# Side-chain substitutions in a minibinder against the GOLD domain of SEC14-like protein 2

The starting design is an 88-residue helical minibinder that rests mainly its third and fourth helices against the GOLD domain of human SEC14-like protein 2. All structures and binding outcomes described here are computed, and none is measured.

Target sequence: KQQYEHSVQISRGSSHQVEYEILFPGCVLRWQFMSDGADVGFGIFLKTKMGERQRAGEMTEVLPNQRYNSHLVPEDGTLTCSDPGIYVLRFDNTYSFIHAKKVNFTVEV

Starting design: RELSPAELLRRMREVVERARSGRGDEKELQRRFLQLFFALLEQIGRDPALRRELSAVGEEFASAFDGETQAALRSRMNRRAQAVRAAQ

Folding the sequences together gives this model.
């Protein structure tokens, strides 16, 4: 078990997005995350416009959004980025009516 | 006095041309290129045209070297981009 570089609390009905710029094709994104006490949604998207924050539906889905039981077992993975651009890791709690989610995560580029 | 983005790009392209010619010290060319690249990266914010040009010139430079050197240069440039974004 490793110390995570980032921690975020995501309100019920909300999501949290973190952007990573990939300048060159073939670079690898690596991530690991755990949530506290409950599952969380996670997906990776590629922005279609520079500069502005985009909603999930406005971006190209690169890793399908899914719910992960990351409170039971840490989730980790890699993505070889075939296109340059701004990749967005999105932690999704939009489906939760009651619970905030605490997510600890690390991302390496 | 800081150089303008246009002047930084122009100088970077000169270094690319030297690298492609096979003349000069590779380590010195790499040091100079990265210095110019990082200076521009610090200035450009989210300007999409300049970011595209910066990525293109970085790729042109890296491609002048063998695969291992290319990968190392790309990694250094990507990591600096993340550090610059994190500082904002």
């Amino acid at each position: 078990k490793q110390q995570y570089e980032h921690s975020v609390q995501i309100s019920r009905g909300s999501s949290h997005q973190v952007e990573y710029e990939i300048l060159f094709p073939g670079c690898v994104l690596r991530w690991q995350f755990m949530s506290d006490g409950a599952d969380v949604g996670f997906g990776i998207f590629l922005k279609t416009k520079m500069g502005e924050r985009q909603r999930a539906g406005e971006m190209t889905e690169v890793l399908p959004n899914q719910r992960y039981n990351s409170h039971l077992v840490p989730e980790d993975g890699t993505l070889t980025c075939s296109d340059p651009g701004i990749y967005v890791l999105r932690f999704d709690n939009t489906y939760s009516f009651i619970h905030a989610k605490k997510v600890n995560f690390t991302v390496e580029v | 006095r800081e150089l303008s983005p246009a002047e930084l790009l122009r100088r970077m392209r000169e270094v690319v041309e030297r690298a492609r010619s096979g003349r000069g010290d590779e380590k010195e060319l790499q040091r100079r290129f990265l210095q110019l690249f990082f200076a521009l990266l610090e200035q450009i914010g989210r300007d999409p045209a300049l970011r595209r040009e910066l990525s293109a010139v970085g790729e042109e430079f890296a491609s002048a070297f063998d695969g291992e050197t290319q990968a190392a240069l790309r990694s250094r440039m990507n990591r600096r981009a993340q550090a610059v974004r994190a500082a904002q």

The interface centres on a target loop bearing Leu23 and Phe24. The binder's Phe37 and Ala81 lie against Leu23, while its Glu59, Arg74 and Met77 gather around Phe24. From helix 4, Asn78 and Gln82 hydrogen-bond to the target backbone at Leu23 and Glu21, respectively. Binder Arg51 and Arg85 form salt bridges with target Glu21 and Glu19, and binder Pro48 and Arg46 reach target Met50 and Gly51.

## 1. Glu59Ile, Gln82Met and Arg85Lys

Together, Glu59Ile, Gln82Met and Arg85Lys seem to diminish predicted affinity. The original residues meet the target at Phe24, the Glu21 backbone and Glu19, respectively. Methionine cannot reproduce the amide hydrogen bond of Gln82, and lysine has less reach than arginine. Either could matter, but the design cannot be placed reliably on the target, so the cause is unresolved. The starting design remains the baseline.

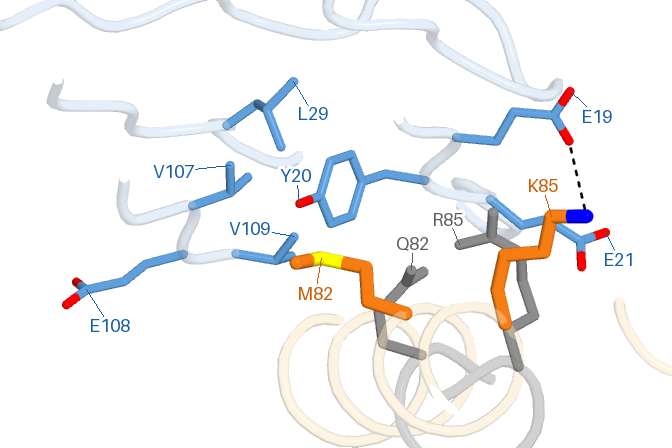
Gln82Met and Arg85Lys near target Glu19, Tyr20, Glu21 and Val109, with old side chains in gray, new ones in orange and target residues in blue. Here and below, any dashes link polar atoms that lie close in one sampled model; only those that persist from model to model count as bonds in the text.

## 2. Arg51Glu, Ser55Gln and Met77Ile

If Arg51Glu, Ser55Gln and Met77Ile are applied to the binder, binding is predicted to stay roughly flat. In the baseline, Arg51 pairs with target Glu21, Ser55 grazes the Leu23 loop and Met77 touches Phe24. Reversing a charge opposite Glu21 would ordinarily be costly, and the modelled arrangement is too uncertain to explain why no penalty appears. The baseline is unchanged.

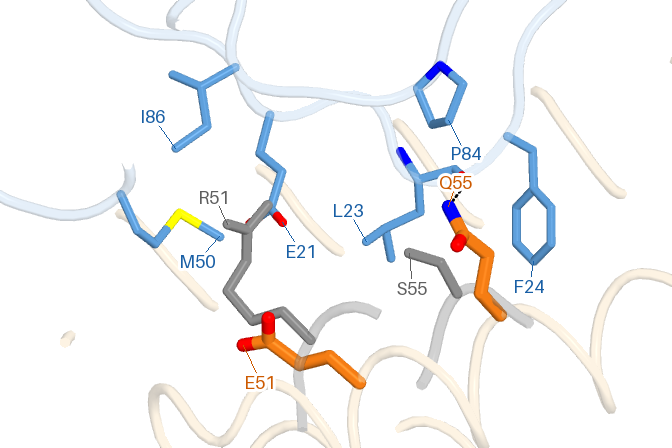
Arg51Glu and Ser55Gln, with target Glu21, Leu23, Phe24 and Met50.

## 3. Ala64Leu, Asn78Gln and Gln82Ala

For the Ala64Leu, Asn78Gln and Gln82Ala variant, computed affinity holds about steady. The longer Gln78 keeps the backbone bond to target Leu23, adds one to Glu21, and touches Ile22 and Cys27 as well as Val109. Ala82 retains Val109 but gives up Tyr20 and its own bond to Glu21, while position 64 makes no lasting contact. Gain and loss may therefore cancel, and the design is not adopted.

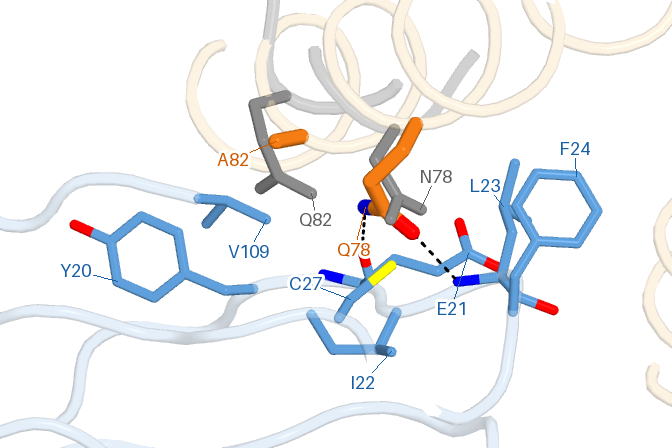
Asn78Gln and Gln82Ala beside target Tyr20 through Phe24, Cys27 and Val109.

## 4. Ser21Arg, Ser75Gln and Asn78Gln

With Ser21Arg, Ser75Gln and Asn78Gln, the complex is predicted to form more readily. Gln78 again bonds to the target backbone at Glu21 and Leu23 and lies against Ile22, Cys27 and Val109. Gln82 loses its bond to Glu21 but still touches Tyr20. Binder positions 21 and 75 have no consistent partner before or after, so Gln78 is a plausible contributor, although its effect is not isolated. All three substitutions enter the baseline.

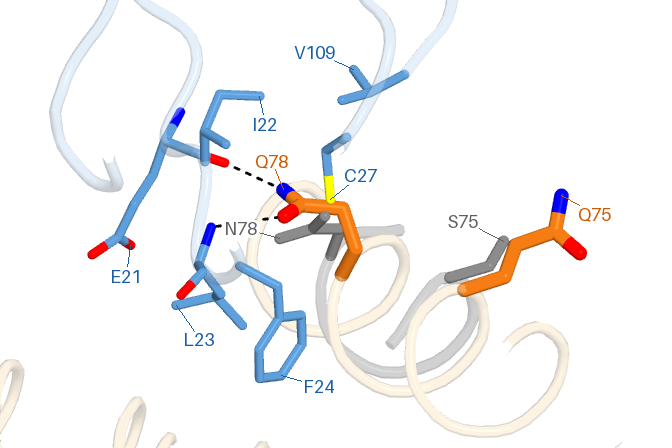
Asn78Gln and Ser75Gln, with target Glu21 through Phe24, Cys27 and Val109.

## 5. Arg1Pro, Ser55Ala and Gln82Glu

Given Arg1Pro, Ser55Ala and Gln82Glu, binding is expected to improve slightly. Pro1 does not engage the target, Ala55 surrenders a bond that serine makes to the Leu23 backbone in the baseline, and Glu82 touches Val109 in addition to Tyr20.

Elsewhere, binder Gln75 now meets target Cys27 and hydrogen-bonds to the Val28 backbone. Binder Phe37 shifts from Leu23 to Phe24, while Glu59 and Ala81 loosen their hold on that loop. The small net gain cannot be assigned to one substitution, and all three are carried forward.

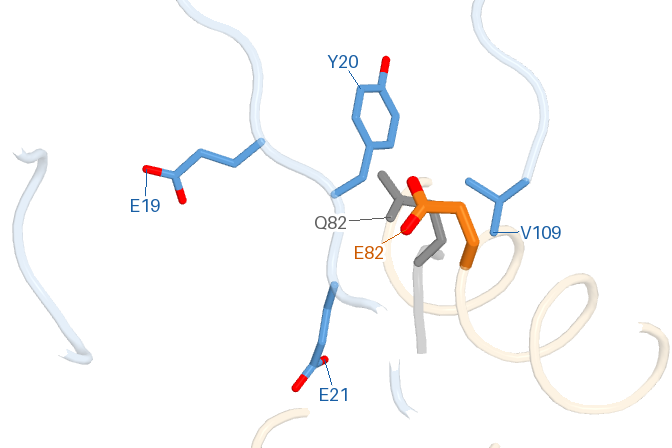
Gln82Glu beside target Glu19, Tyr20, Glu21 and Val109.

## 6. Glu82Val

Glu82Val seems to leave predicted affinity essentially intact. Valine rests on target Tyr20 and Val109, as glutamate does, which suggests that this helix 4 position does not require a charge. Binder Gln75 gains contact with Val109, and Gln78 with Leu23, without evident benefit. The baseline keeps Glu82.

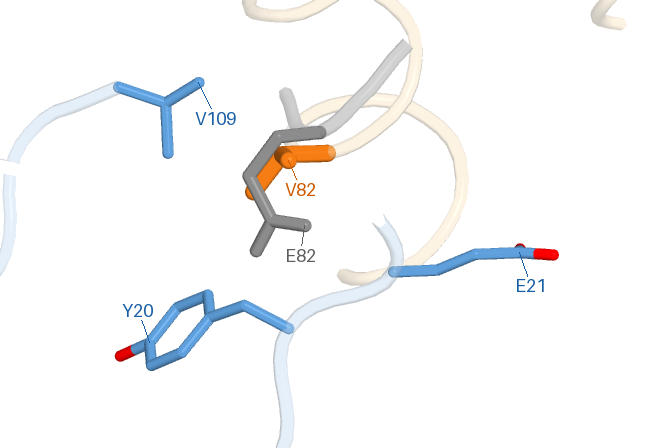
Glu82Val, with target Tyr20, Glu21 and Val109.

## 7. Glu82Ile

If Glu82Ile is applied instead, modelled binding goes down slightly. Isoleucine also touches target Tyr20 and Val109, but binder Gln75 loses Cys27 and its bond to Val28, and Phe37 returns from Phe24 to Leu23. Since valine is tolerated, the somewhat bulkier branched side chain may be nudging the helix out of position. Glu82 is retained.

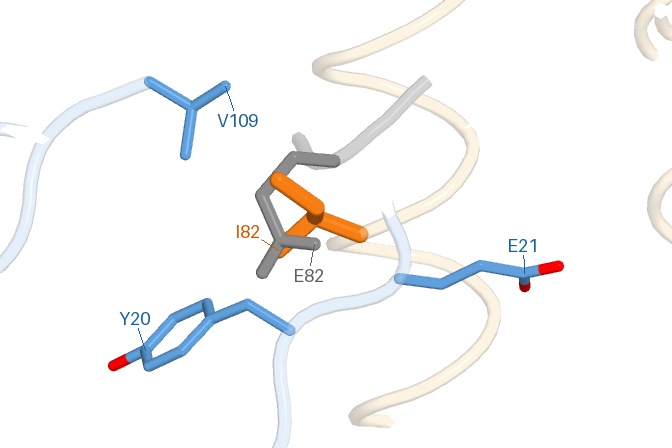
Glu82Ile, with target Tyr20, Glu21 and Val109.

## 8. Gln75Ile

For the Gln75Ile variant, predicted affinity declines sharply. The isoleucine side chain cannot hydrogen-bond to the target's Val28 backbone, and it also fails to keep the contact with Cys27. One turn along helix 4, Gln78 loses a bond that it makes to the Phe24 backbone in the baseline. Gln75 thus appears to anchor this part of the helix, and it stays.

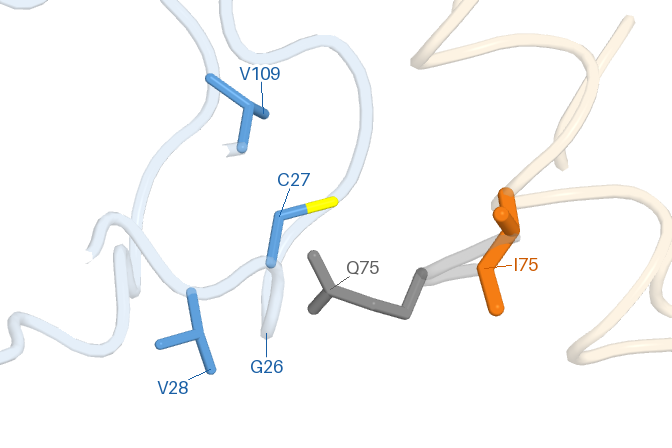
Gln75Ile near target Gly26, Cys27, Val28 and Val109.

## 9. Glu17Ala, Arg51Ser and Gln78Glu

With Glu17Ala, Arg51Ser and Gln78Glu, the complex is predicted to form far less readily. Binder Glu17 has no regular target contact, but Arg51 supplies the salt bridge to Glu21, and Gln78 bonds to the backbone of Glu21, Leu23 and Phe24. Disrupting both sites plausibly accounts for the loss, although no dependable bound arrangement emerges to confirm it. The baseline stands.

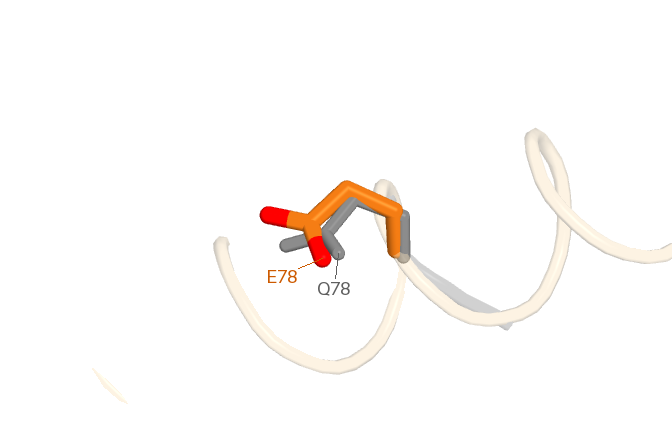
Gln78Glu, with the old binder laid onto the new pose and no target residue close enough to draw.

## 10. Gln75Glu

Given Gln75Glu, binding is expected to be diminished. Glutamate nearly matches glutamine in shape, yet the contacts with target Cys27 and Val28 disappear, and binder Gln78 again loses its bond to Phe24. Like isoleucine, glutamate lacks a side-chain hydrogen-bond donor, so both results suggest that the target backbone needs one here. Gln75 is kept.

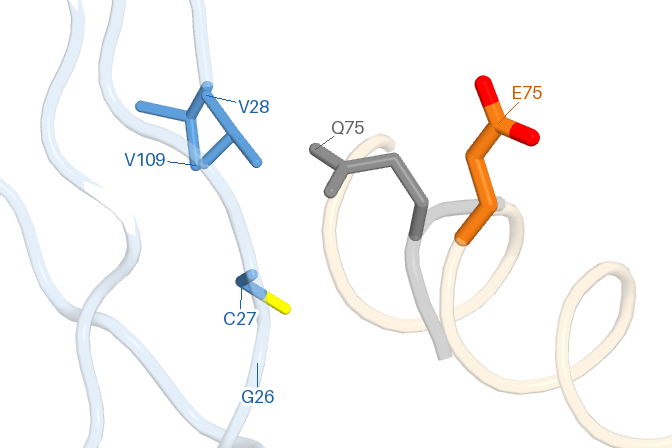
Gln75Glu near target Gly26, Cys27, Val28 and Val109.

## 11. Ala55Trp

Ala55Trp seems to diminish predicted affinity severely. In the baseline, this helix 3 alanine only brushes target Leu23 and Phe24. A light contact need not imply spare room, and the large indole may keep the helix from settling against the loop. That remains an inference, because the variant has no well-defined placement. Ala55 stays.

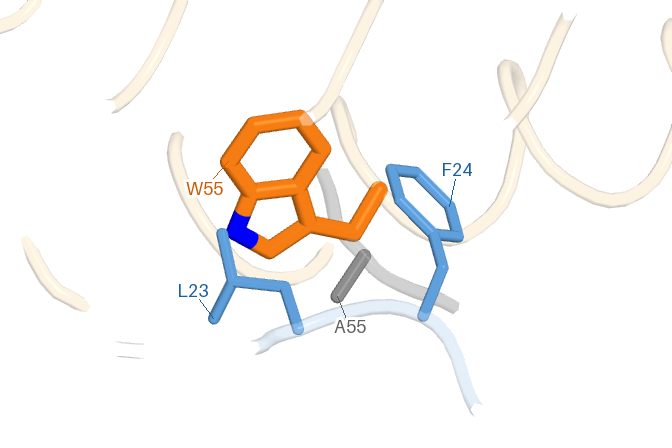
Ala55Trp beside target Leu23 and Phe24.

## 12. Glu59Asn

If Glu59Asn is applied to the binder, binding is predicted to go up. Glutamate only skims target Phe24 and Pro25, whereas asparagine sits against Phe24, and binder Ala55 and Gln78 close in on the same residue. A shorter, neutral side chain probably lets helix 3 approach this nonpolar loop without burying a charge. This design becomes the baseline.

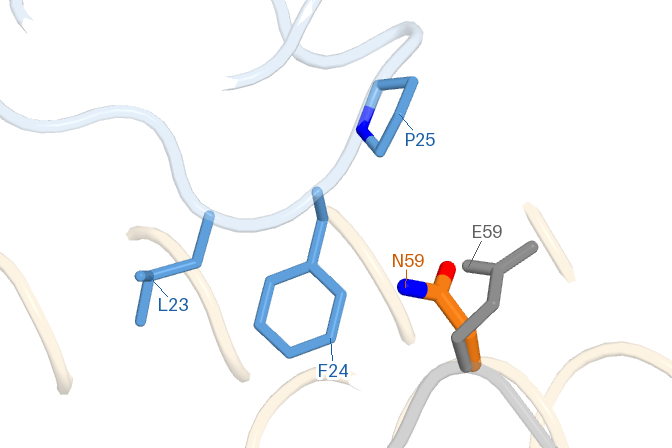
Glu59Asn, with target Leu23, Phe24 and Pro25.

## 13. Asn59Thr

For the Asn59Thr variant, computed affinity holds roughly steady. Threonine makes only a glancing contact with target Phe24, so the closer fit of asparagine appears dispensable. What the two share, small size and neutrality, may matter more. The baseline keeps Asn59.

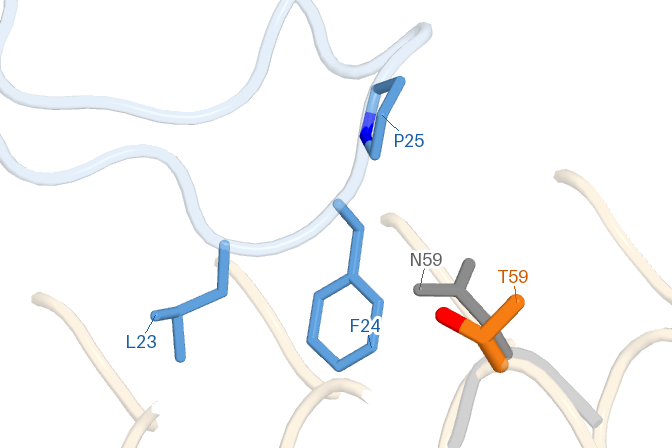
Asn59Thr, with target Leu23, Phe24 and Pro25.

## 14. Gln78Glu

With Gln78Glu alone, the complex is predicted to form less readily. Glutamate keeps none of glutamine's backbone bonds to target Glu21, Leu23 and Phe24, nor its contacts with Ile22, Cys27 and Val109, and the binder sits differently. A carboxylate cannot donate hydrogen bonds and is costly to bury, which probably explains the loss. Gln78 is retained.

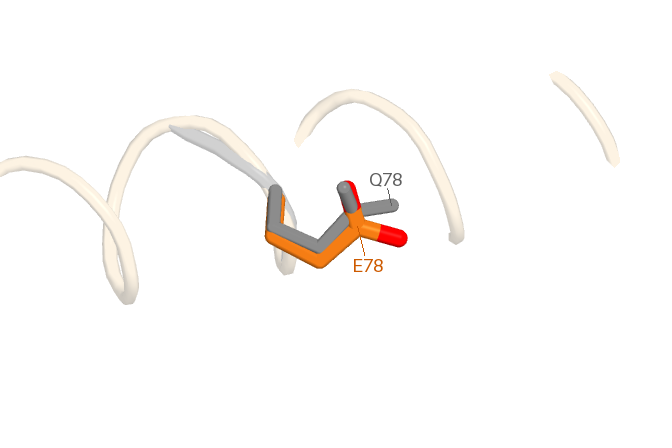
Gln78Glu, with the old binder superimposed on the new pose and no target residue near enough to show.

## The resulting design and what the target favors

The best design overall is design 12, which carries Arg1Pro, Ser21Arg, Ser55Ala, Glu59Asn, Ser75Gln, Asn78Gln and Gln82Glu. Its predicted binding is far better than that of the starting design, and its interface is modelled with moderate confidence.

Final design: PELSPAELLRRMREVVERARRGRGDEKELQRRFLQLFFALLEQIGRDPALRRELAAVGNEFASAFDGETQAALRQRMQRRAEAVRAAQ

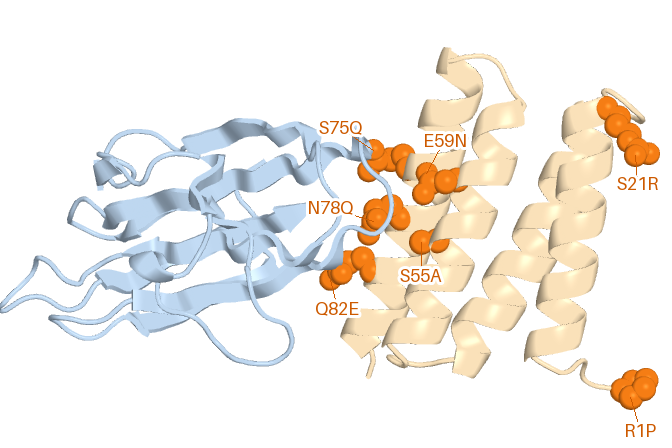
The whole final complex, with the target in pale blue, the binder in pale orange and side chains that differ from the start as orange spheres.

The predictions favor a binder that hydrogen-bonds to the target's exposed backbone while enclosing Phe24. On helix 4, Gln75 reaches the backbone of target Val28, and Gln78 that of Glu21, Leu23 and Phe24. Both positions appear to need a neutral amide: glutamate is disfavored at either, and isoleucine strongly so at 75.

Around target Phe24, the binder's Phe37, Arg74 and Met77 are best accompanied by compact, uncharged residues on helix 3, namely alanine rather than tryptophan at 55, and asparagine or threonine rather than glutamate at 59. Binder position 82, over target Tyr20 and Val109, accepts glutamate or valine, with a slight penalty for isoleucine. Binder Arg51 and Arg85 remain engaged with target Glu21 and Glu19, but neither is varied alone, so the need for their positive charge is unsettled.